# Tuning a nanobody against a recombinase family protein

A phenylalanine juts from a helix of the target, a recombinase family protein from Bacillota, and the starting nanobody gathers its own side chains around the ring. All structures and binding effects here are computed, and none has been tested in the laboratory.

Target: MKKKLKAWIFCRVAPHSPTSLLTFQKEQLEEIAEACNMEVVGTTQVISDGKWLNGFEIKSLLIQIRRKKFDILLINSPYRISIYPDVYEEFETICRLYNVKVLTYMDYISK

Starting nanobody: QVQLVESGGGSVQPGGSLRLSCVVSGYGVTIILAGWFRQVPGKGLEWVSGIDAEDGDTYYADSVKGRFTISQDNAKNTVYLQMNSLKPEDTAMYYCAAFAFDYRTKIEQRYWGKGTQVTVSS

Predicted starting complex, target first:
């Protein structure tokens, strides 16, 4: 019996977006987890404009990362973490420090 | 199912103090991060303060450091914001927010309170 990698799913949509878009992101990322034989141990769902690294929603995710509860963070794209590329790069650096790999839907479909 | 209810807002003179409370209710959830935001009419939401619910680490916006203190009482599922040395620019609608994890669904989401008004004027 192989030990499954643990995955956390993060979904974000902009304010005034249909809430079904959160469900759609979650379902897409669950399909990746299943295809890659990962155990989904949690999902974070957020409605936010994605403008900041030190925003309240990102601090909650960083708390979960620091607690090392999972191996893989599944996101649709870097834009879901932040609309600012430099903020995303700082976030990904933090993930690497805690041995959490970020895997995007785009990474998955380009294979 | 998860509800956040603020109280403690009101009117005070500059230099005064207020203590806001936020009671979190809901079955089967654990608070991960709680905090306070504020909104002045015509401006966007401004983050004020946060607390890591497990280890008690606190975070503050620069504009309130030294004047505001966030705390929690886990037995009462309550988060507090002690606001001292209040200034007219602290006038805003104050909102409690929390990220909570539901063990049954394994979903973490942010919940908002309805807000409580704080007015600082002569």
């Amino acid at each position: 019996m192989k030990k499954k990698l643990k995955a956390w799913i993060f979904c974000r949509v902009a304010p005034h977006s249909p809430t079904s878009l959160l469900t759609f992101q979650k379902e897409q990322l669950e399909e990746i987890a299943e295809a890659c034989n990962m155990e989904v141990v949690g999902t974070t769902q957020v409605i936010s404009d994605g403008k900041w690294l030190n925003g309240f929603e990102i601090k909650s995710l960083l708390i979960q990362i620091r607690r090392k509860k999972f191996d893989i963070l599944l996101i649709n794209s870097p834009y879901r973490i932040s609309i600012y590329p430099d903020v995303y790069e700082e976030f990904e650096t933090i993930c690497r420090l805690y041995n959490v790999k970020v895997l995007t839907y785009m990474d998955y479909i380009s294979k | 199912q998860v509800q956040l209810v603020e109280s403690g807002g009101g009117s005070v003179q500059p230099g005064g103090s207020l203590r806001l409370s936020c009671v979190v209710s809901g079955y089967g959830v654990t608070i991960i991060l709680a905090g306070w935001f504020r909104q002045v009419p015509g401006k966007g939401l401004e983050w004020v303060s946060g607390i890591d619910a497990e280890d008690g680490d606190t975070y503050y916006a620069d504009s309130v450091k030294g004047r505001f203190t966030i705390s929690q009482d886990n037995a009462k599922n309550t988060v507090y914001l002690q606001m001292n040395s209040l200034k007219p620019e602290d006038t805003a609608m104050y909102y409690c927010a929390a990220f909570a994890f539901d063990y049954r669904t394994k979903i973490e989401q942010r919940y908002w309170g309805k807000g409580t008004q704080v007015t600082v004027s002569s």

Numbering runs sequentially along each chain. That phenylalanine is the target's F56, surrounded by the binder's L33, F37, A97, F99 and R110. Farther along the target's helical surface, I63 meets the binder's CDR1, while R66 and R67 attract acidic residues in CDR2. The binder's CDR3 also pairs backbone to backbone with a target strand at T43 and Q45.

Each step makes one or more swaps in the running best and is compared with it.

## 1. E54I/F99Y

The predicted effect of E54I/F99Y on binding is detrimental. In CDR2, I54 still touches the target's R67 but cannot form glutamate's salt bridge, and the binder's D52 loses its bridge to R67 too. In CDR3, Y99 keeps phenylalanine's contacts with the target's V46, F56, E57 and S60. Lost charge pairing is a plausible cause, though the added hydroxyl may also matter.

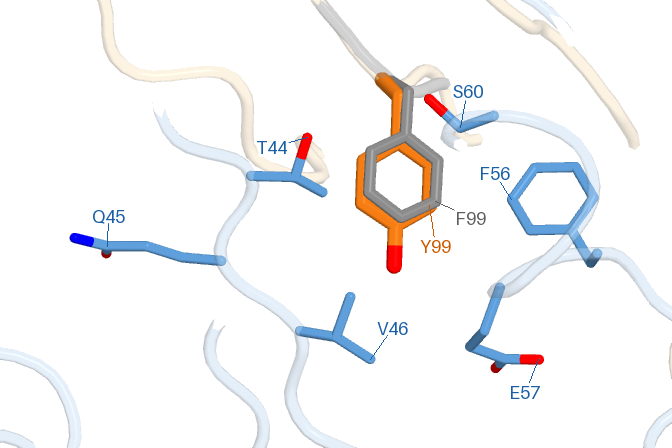
F99Y near the target's V46, F56, E57 and S60, with the old side chain gray, the new one orange and target residues blue. Each close-up shows one of several predicted models, with close polar atoms joined by dashes; some don't hold up in repeat predictions, and the text doesn't count them.

## 2. Y59R

For the Y59R variant, the computed verdict is a severely impaired binder. The CDR2 tyrosine only grazes the target's K59 and R66, and with arginine there the complex cannot be modeled reliably. Placing a positive charge beside these basic residues probably creates repulsion, so even a light contact can be sensitive to charge.

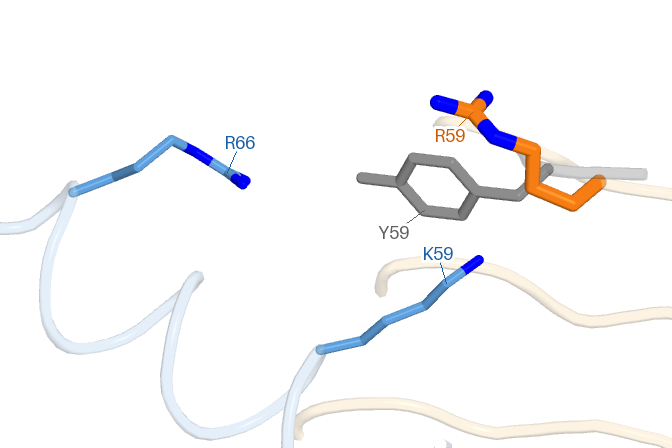
Y59R beside the target's K59 and R66.

## 3. R110G

With R110G, predicted binding moves downward. This CDR3 arginine forms a salt bridge with the target's E57, lies against F56 and hydrogen-bonds to the backbone of the target's I47. Glycine gives all that up and merely brushes Q45, while the binder's E108 loses its hold on the target's T44. The arginine seems to supply both charge and packing.

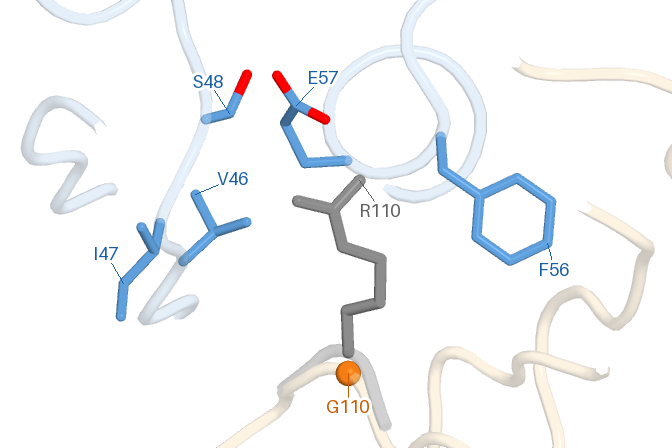
R110G with the target's I47, F56 and E57.

## 4. D52W/A98W

Per the model, D52W/A98W probably lowers affinity sharply, and no dependable binding arrangement emerges. The binder's D52, in CDR2, had rested on the target's I63 and paired with R66 and R67. A98, in CDR3, had only skimmed the target's F56. Tryptophan removes a useful-looking charge at one position and may crowd either, but their effects cannot be separated.

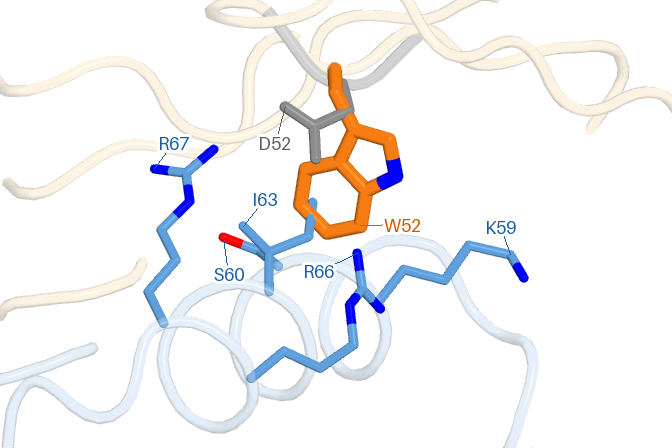
D52W, laid onto the earlier design's pose, with the target's I63, R66 and R67.

## 5. Q109M

Q109M modifies CDR3, and predicted affinity holds about steady. Glutamine and methionine alike make only glancing contact with the target's Q45. A more hydrophobic side chain presumably gains little when it has so little to lean against.

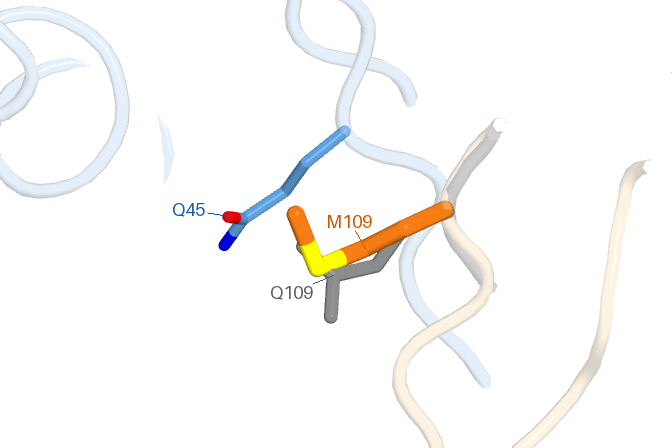
Q109M next to the target's Q45.

## 6. I32E

The modeled effect of I32E is unfavorable. In CDR1, isoleucine packs against the target's I63, whereas glutamate trades that contact for a hydrogen bond to Q64. The binder's K106 also slips off the target's V41. The new bond apparently does not repay the lost hydrophobic packing and the cost of drawing a charged group out of water.

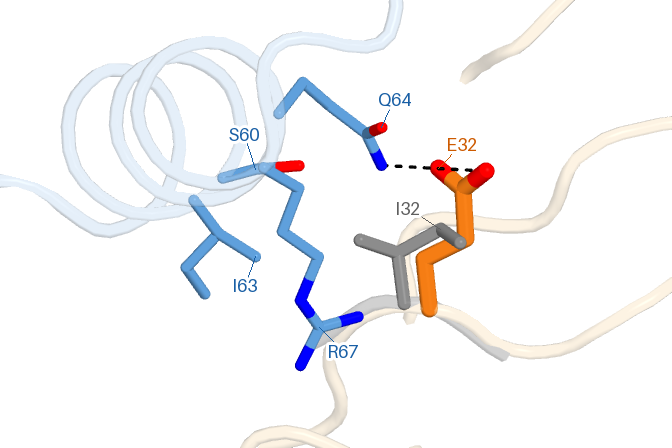
I32E with the target's S60, I63, Q64 and R67.

## 7. F101P

The F101P variant is predicted to be a much weaker binder. The CDR3 phenylalanine lies against the target's W8, and the proline version has no trustworthy docked position. Proline both removes the aromatic ring and restricts the backbone, so lost packing, a distorted loop or both could be responsible.

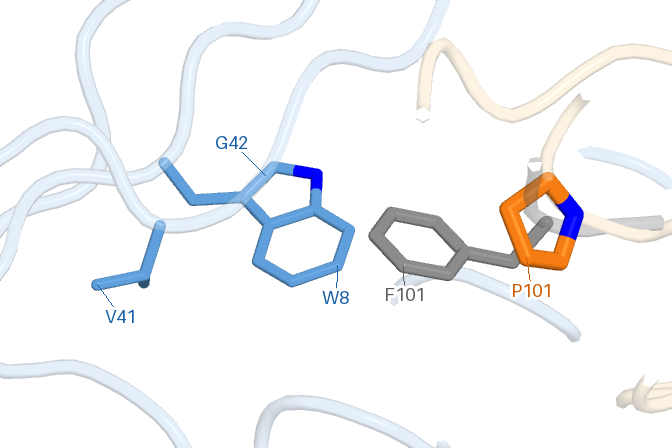
F101P near the target's W8, V41 and G42.

## 8. G35D/I107V

For G35D/I107V, the computed direction is steeply downward, leaving the binder's placement uncertain. G35 in CDR1 sits just within reach of the target's F56, and I107 in CDR3 rests on the target's K26 and Q45. Forcing a charged side chain beside the ring looks more disruptive than trimming isoleucine to valine, but this pair cannot establish that.

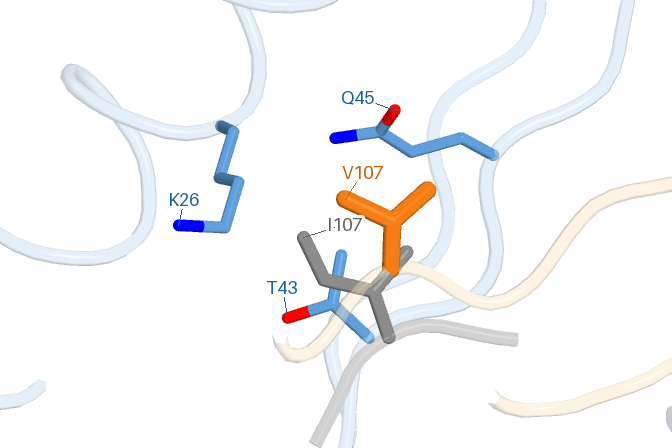
I107V, laid onto the earlier design's pose, with the target's K26, T43 and Q45.

## 9. E54R/K106G

According to the model, E54R/K106G probably weakens binding greatly, and the complex does not settle into a credible arrangement. The first swap replaces the salt-bridge partner of the target's R67 with a like charge. The second removes packing on the target's V41 and may loosen CDR3 where its backbone bonds to T43. Either could contribute.

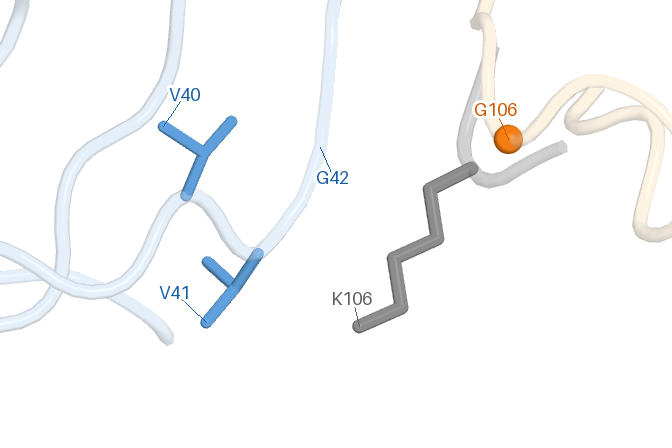
K106G, laid onto the earlier design's pose, with the target's V40, V41 and G42.

## 10. L33T/R110K

With L33T/R110K in the binder, expected affinity falls. In CDR1, the smaller T33 still reaches the target's F56, S60 and I63 but no longer K59. K110 preserves the salt bridge to the target's E57 and the contact with F56, yet lacks arginine's bond to the I47 backbone. Each swap sacrifices something, and neither can be blamed alone.

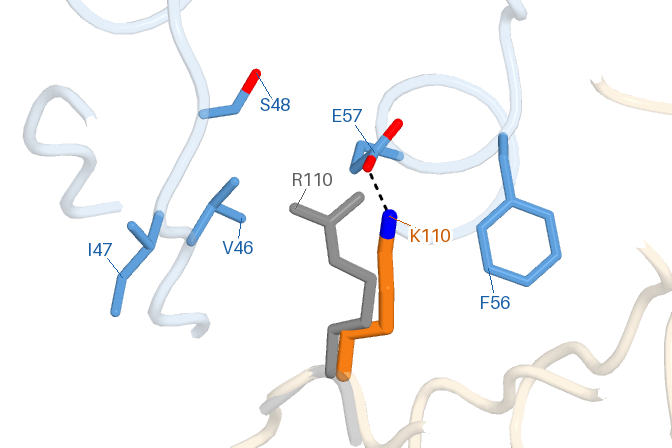
R110K with the target's I47, F56 and E57.

## 11. F99M

The predicted effect of F99M is favorable, and this variant becomes the running best. Methionine keeps the packing on the target's F56, E57 and S60 while dropping V46. The contacts alone do not explain the gain. Perhaps a flexible hydrophobic chain fits this space more comfortably than a rigid ring.

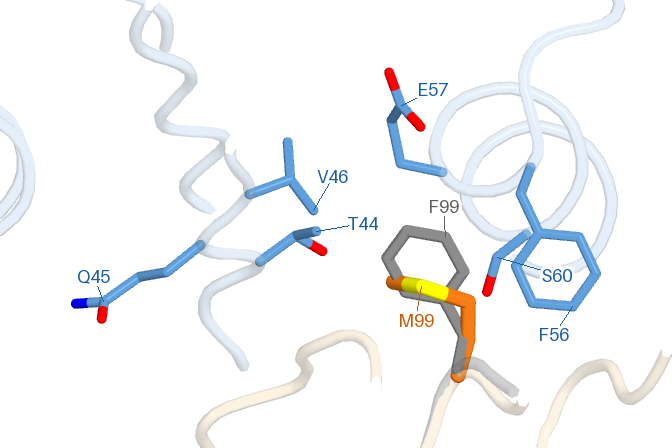
F99M among the target's V46, F56, E57 and S60.

## 12. G35V/E54T

For G35V/E54T, the modeled verdict is a badly impaired binder. V35 now presses on the target's F56, and T54 touches R67 without a salt bridge. The binder's D52 also loses its bridge to R67, its framework W47 leaves the target's K59, and its E108 stops packing on T44. Crowding and lost charge pairing may both be at work.

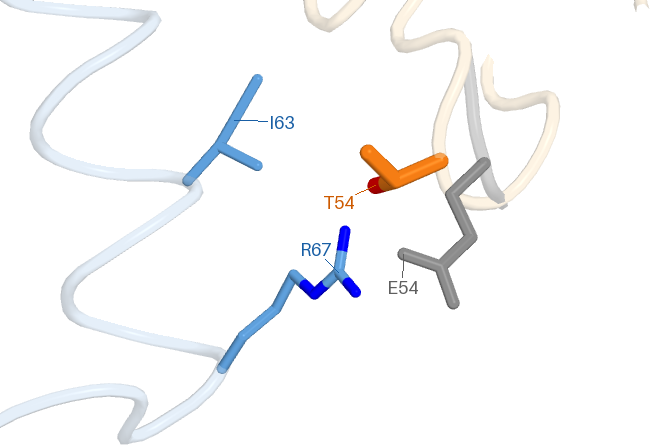
E54T beside the target's I63 and R67.

## 13. K106R

K106R leaves predicted binding essentially level. Arginine keeps the backbone bond to the target's T43 and exchanges packing on V41 for a hydrogen bond to the V40 backbone. The binder's F101 meanwhile loses contact with the target's G42. These changes appear to cancel, and the swap is not kept at this step.

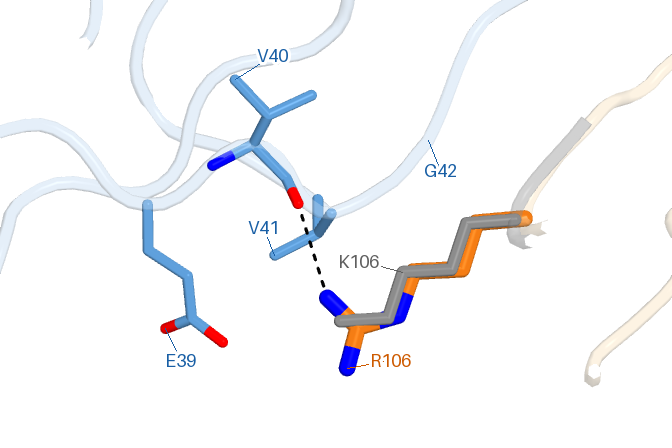
K106R with the target's V40, V41 and G42.

## 14. E108V

Per the model, E108V probably boosts affinity, and it joins F99M in the running best. Glutamate's side chain had hydrogen-bonded to the target's T44 and S60. Valine packs on W8 and T44 and preserves the backbone bonds to T43 and Q45. Elsewhere, the binder's I32 gains contact with the target's S60, though D52 loses its bridge to R66.

Valine suits a strand and avoids burying a charge, which may outweigh the lost polar interactions.

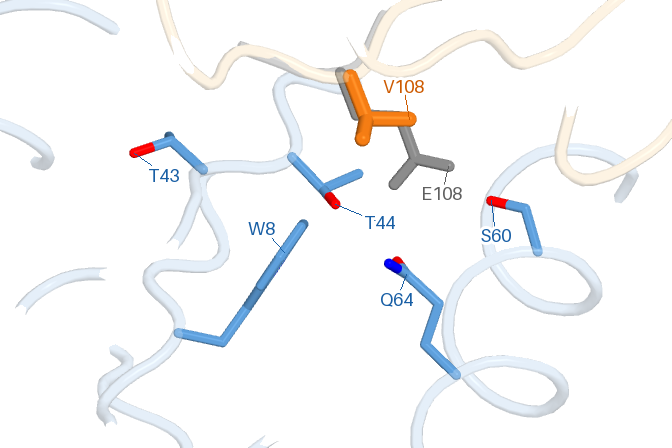
E108V with the target's W8, T43, T44, S60 and Q64.

## 15. I31V/K106R

I31V/K106R alters CDR1 and CDR3, and computed affinity rises, so both swaps enter the running best. The binder's residue 31 has no persistent target contact before or after. R106 again bonds to the target's V40 backbone while keeping the pairing with T43.

K106R alone was neutral in step 13, but that design lacked V108. The gain could come from an indirect effect of V31, from arginine in its new setting, or from both.

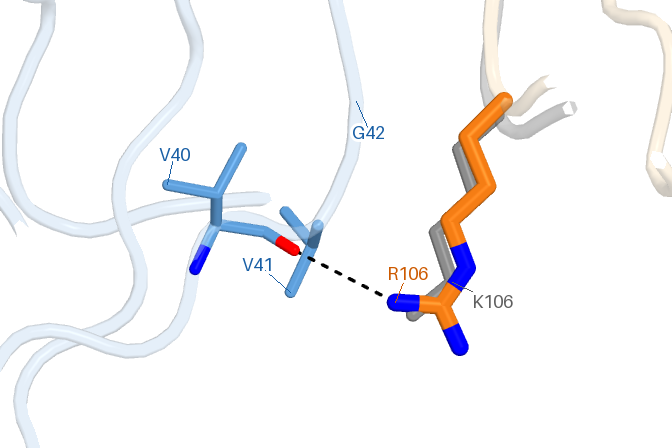
K106R alongside the target's V40, V41 and G42.

## 16. G35S

The predicted effect of G35S is strongly detrimental. Serine packs on the target's F56, which glycine hardly reached, and the binder's Y59 loses contact with the target's K59. This isolated swap agrees with the pairs containing aspartate or valine here. Glycine probably leaves room that the ring needs, so an added contact can signal crowding.

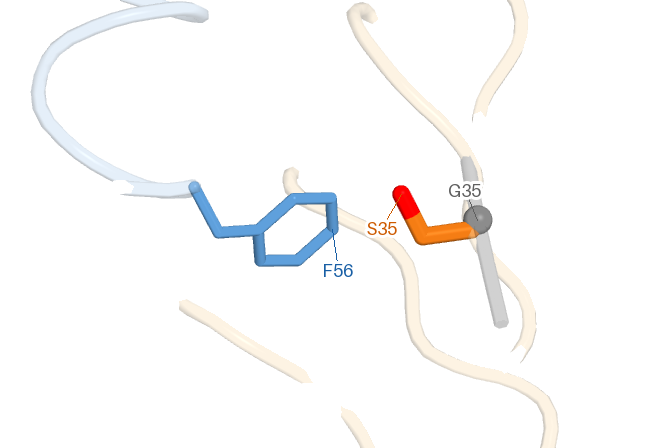
G35S next to the target's F56.

## 17. I32T

The I32T variant is modeled as a far poorer binder. Isoleucine by now spans the target's S60, I63 and Q64, while threonine only skims S60. The binder's L33, Y59 and V108 lose packing on the target's I63, K59 and T44, respectively, and small gains in CDR3 do not compensate. Together with I32E, this suggests that the helix favors a substantial hydrophobic side chain here.

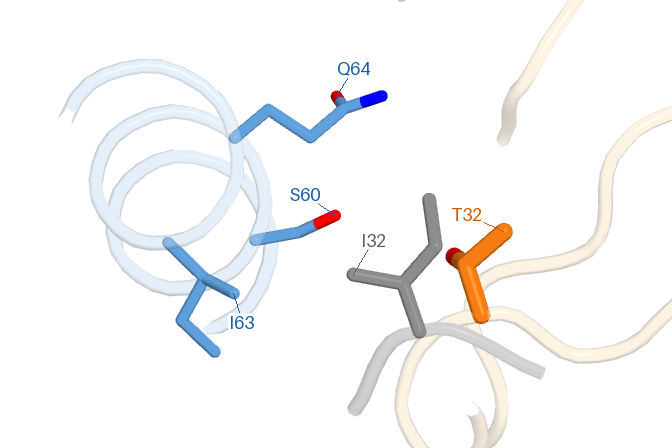
I32T with the target's S60, I63 and Q64.

## 18. L33F/V108S

With L33F/V108S, predicted binding heads sharply downward. F33 touches the same target residues as leucine: F56, K59, S60 and I63. S108 retains the backbone bonds to the target's T43 and Q45 but loses packing on W8 and T44. That loss fits the lesson of E108V, although the bulkier ring at position 33 may share responsibility.

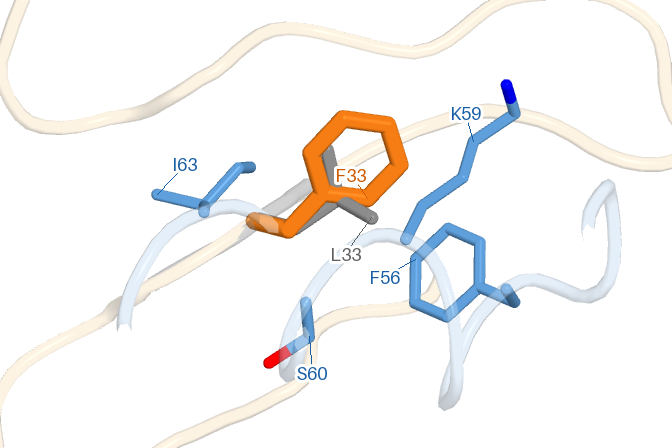
L33F among the target's F56, K59, S60 and I63.

## The resulting design and what the target favors

The best design overall is the one from step 15, carrying I31V/F99M/K106R/E108V. It is predicted to bind far better than the starting nanobody, and its interface is modeled with confidence.

Final nanobody: QVQLVESGGGSVQPGGSLRLSCVVSGYGVTVILAGWFRQVPGKGLEWVSGIDAEDGDTYYADSVKGRFTISQDNAKNTVYLQMNSLKPEDTAMYYCAAMAFDYRTRIVQRYWGKGTQVTVSS

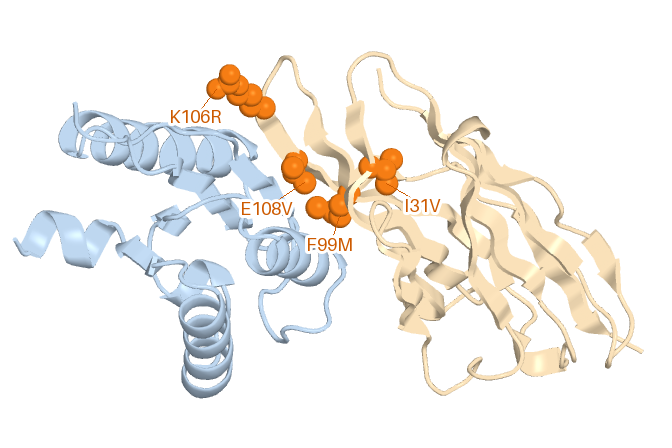
The whole final complex, with the target pale blue, the binder pale orange and side chains that differ from the start as orange spheres.

The predictions favor a snug hydrophobic enclosure for the target's F56, built from the binder's L33, F37, A97 and a flexible M99, with glycine leaving space at position 35. Along the same helix, the target's S60, I63 and Q64 suit isoleucine at binder position 32.

At the target's strand, the models favor CDR3 backbone pairing with T43 and Q45, reinforced by the binder's V108 and F101 against the target's W8. Binder position 106 accepts lysine or arginine.

Around these patches, the preferred designs match charges: the binder's R110 meets the target's E57, and its D52 and E54 meet R67. Support for the acidic pair is less direct, since each was changed only alongside another swap.

The predictions argue against any side chain at binder position 35, polar replacements at 32, proline at 101, stripping the side chain from 110, and positive charge facing the target's K59, R66 and R67.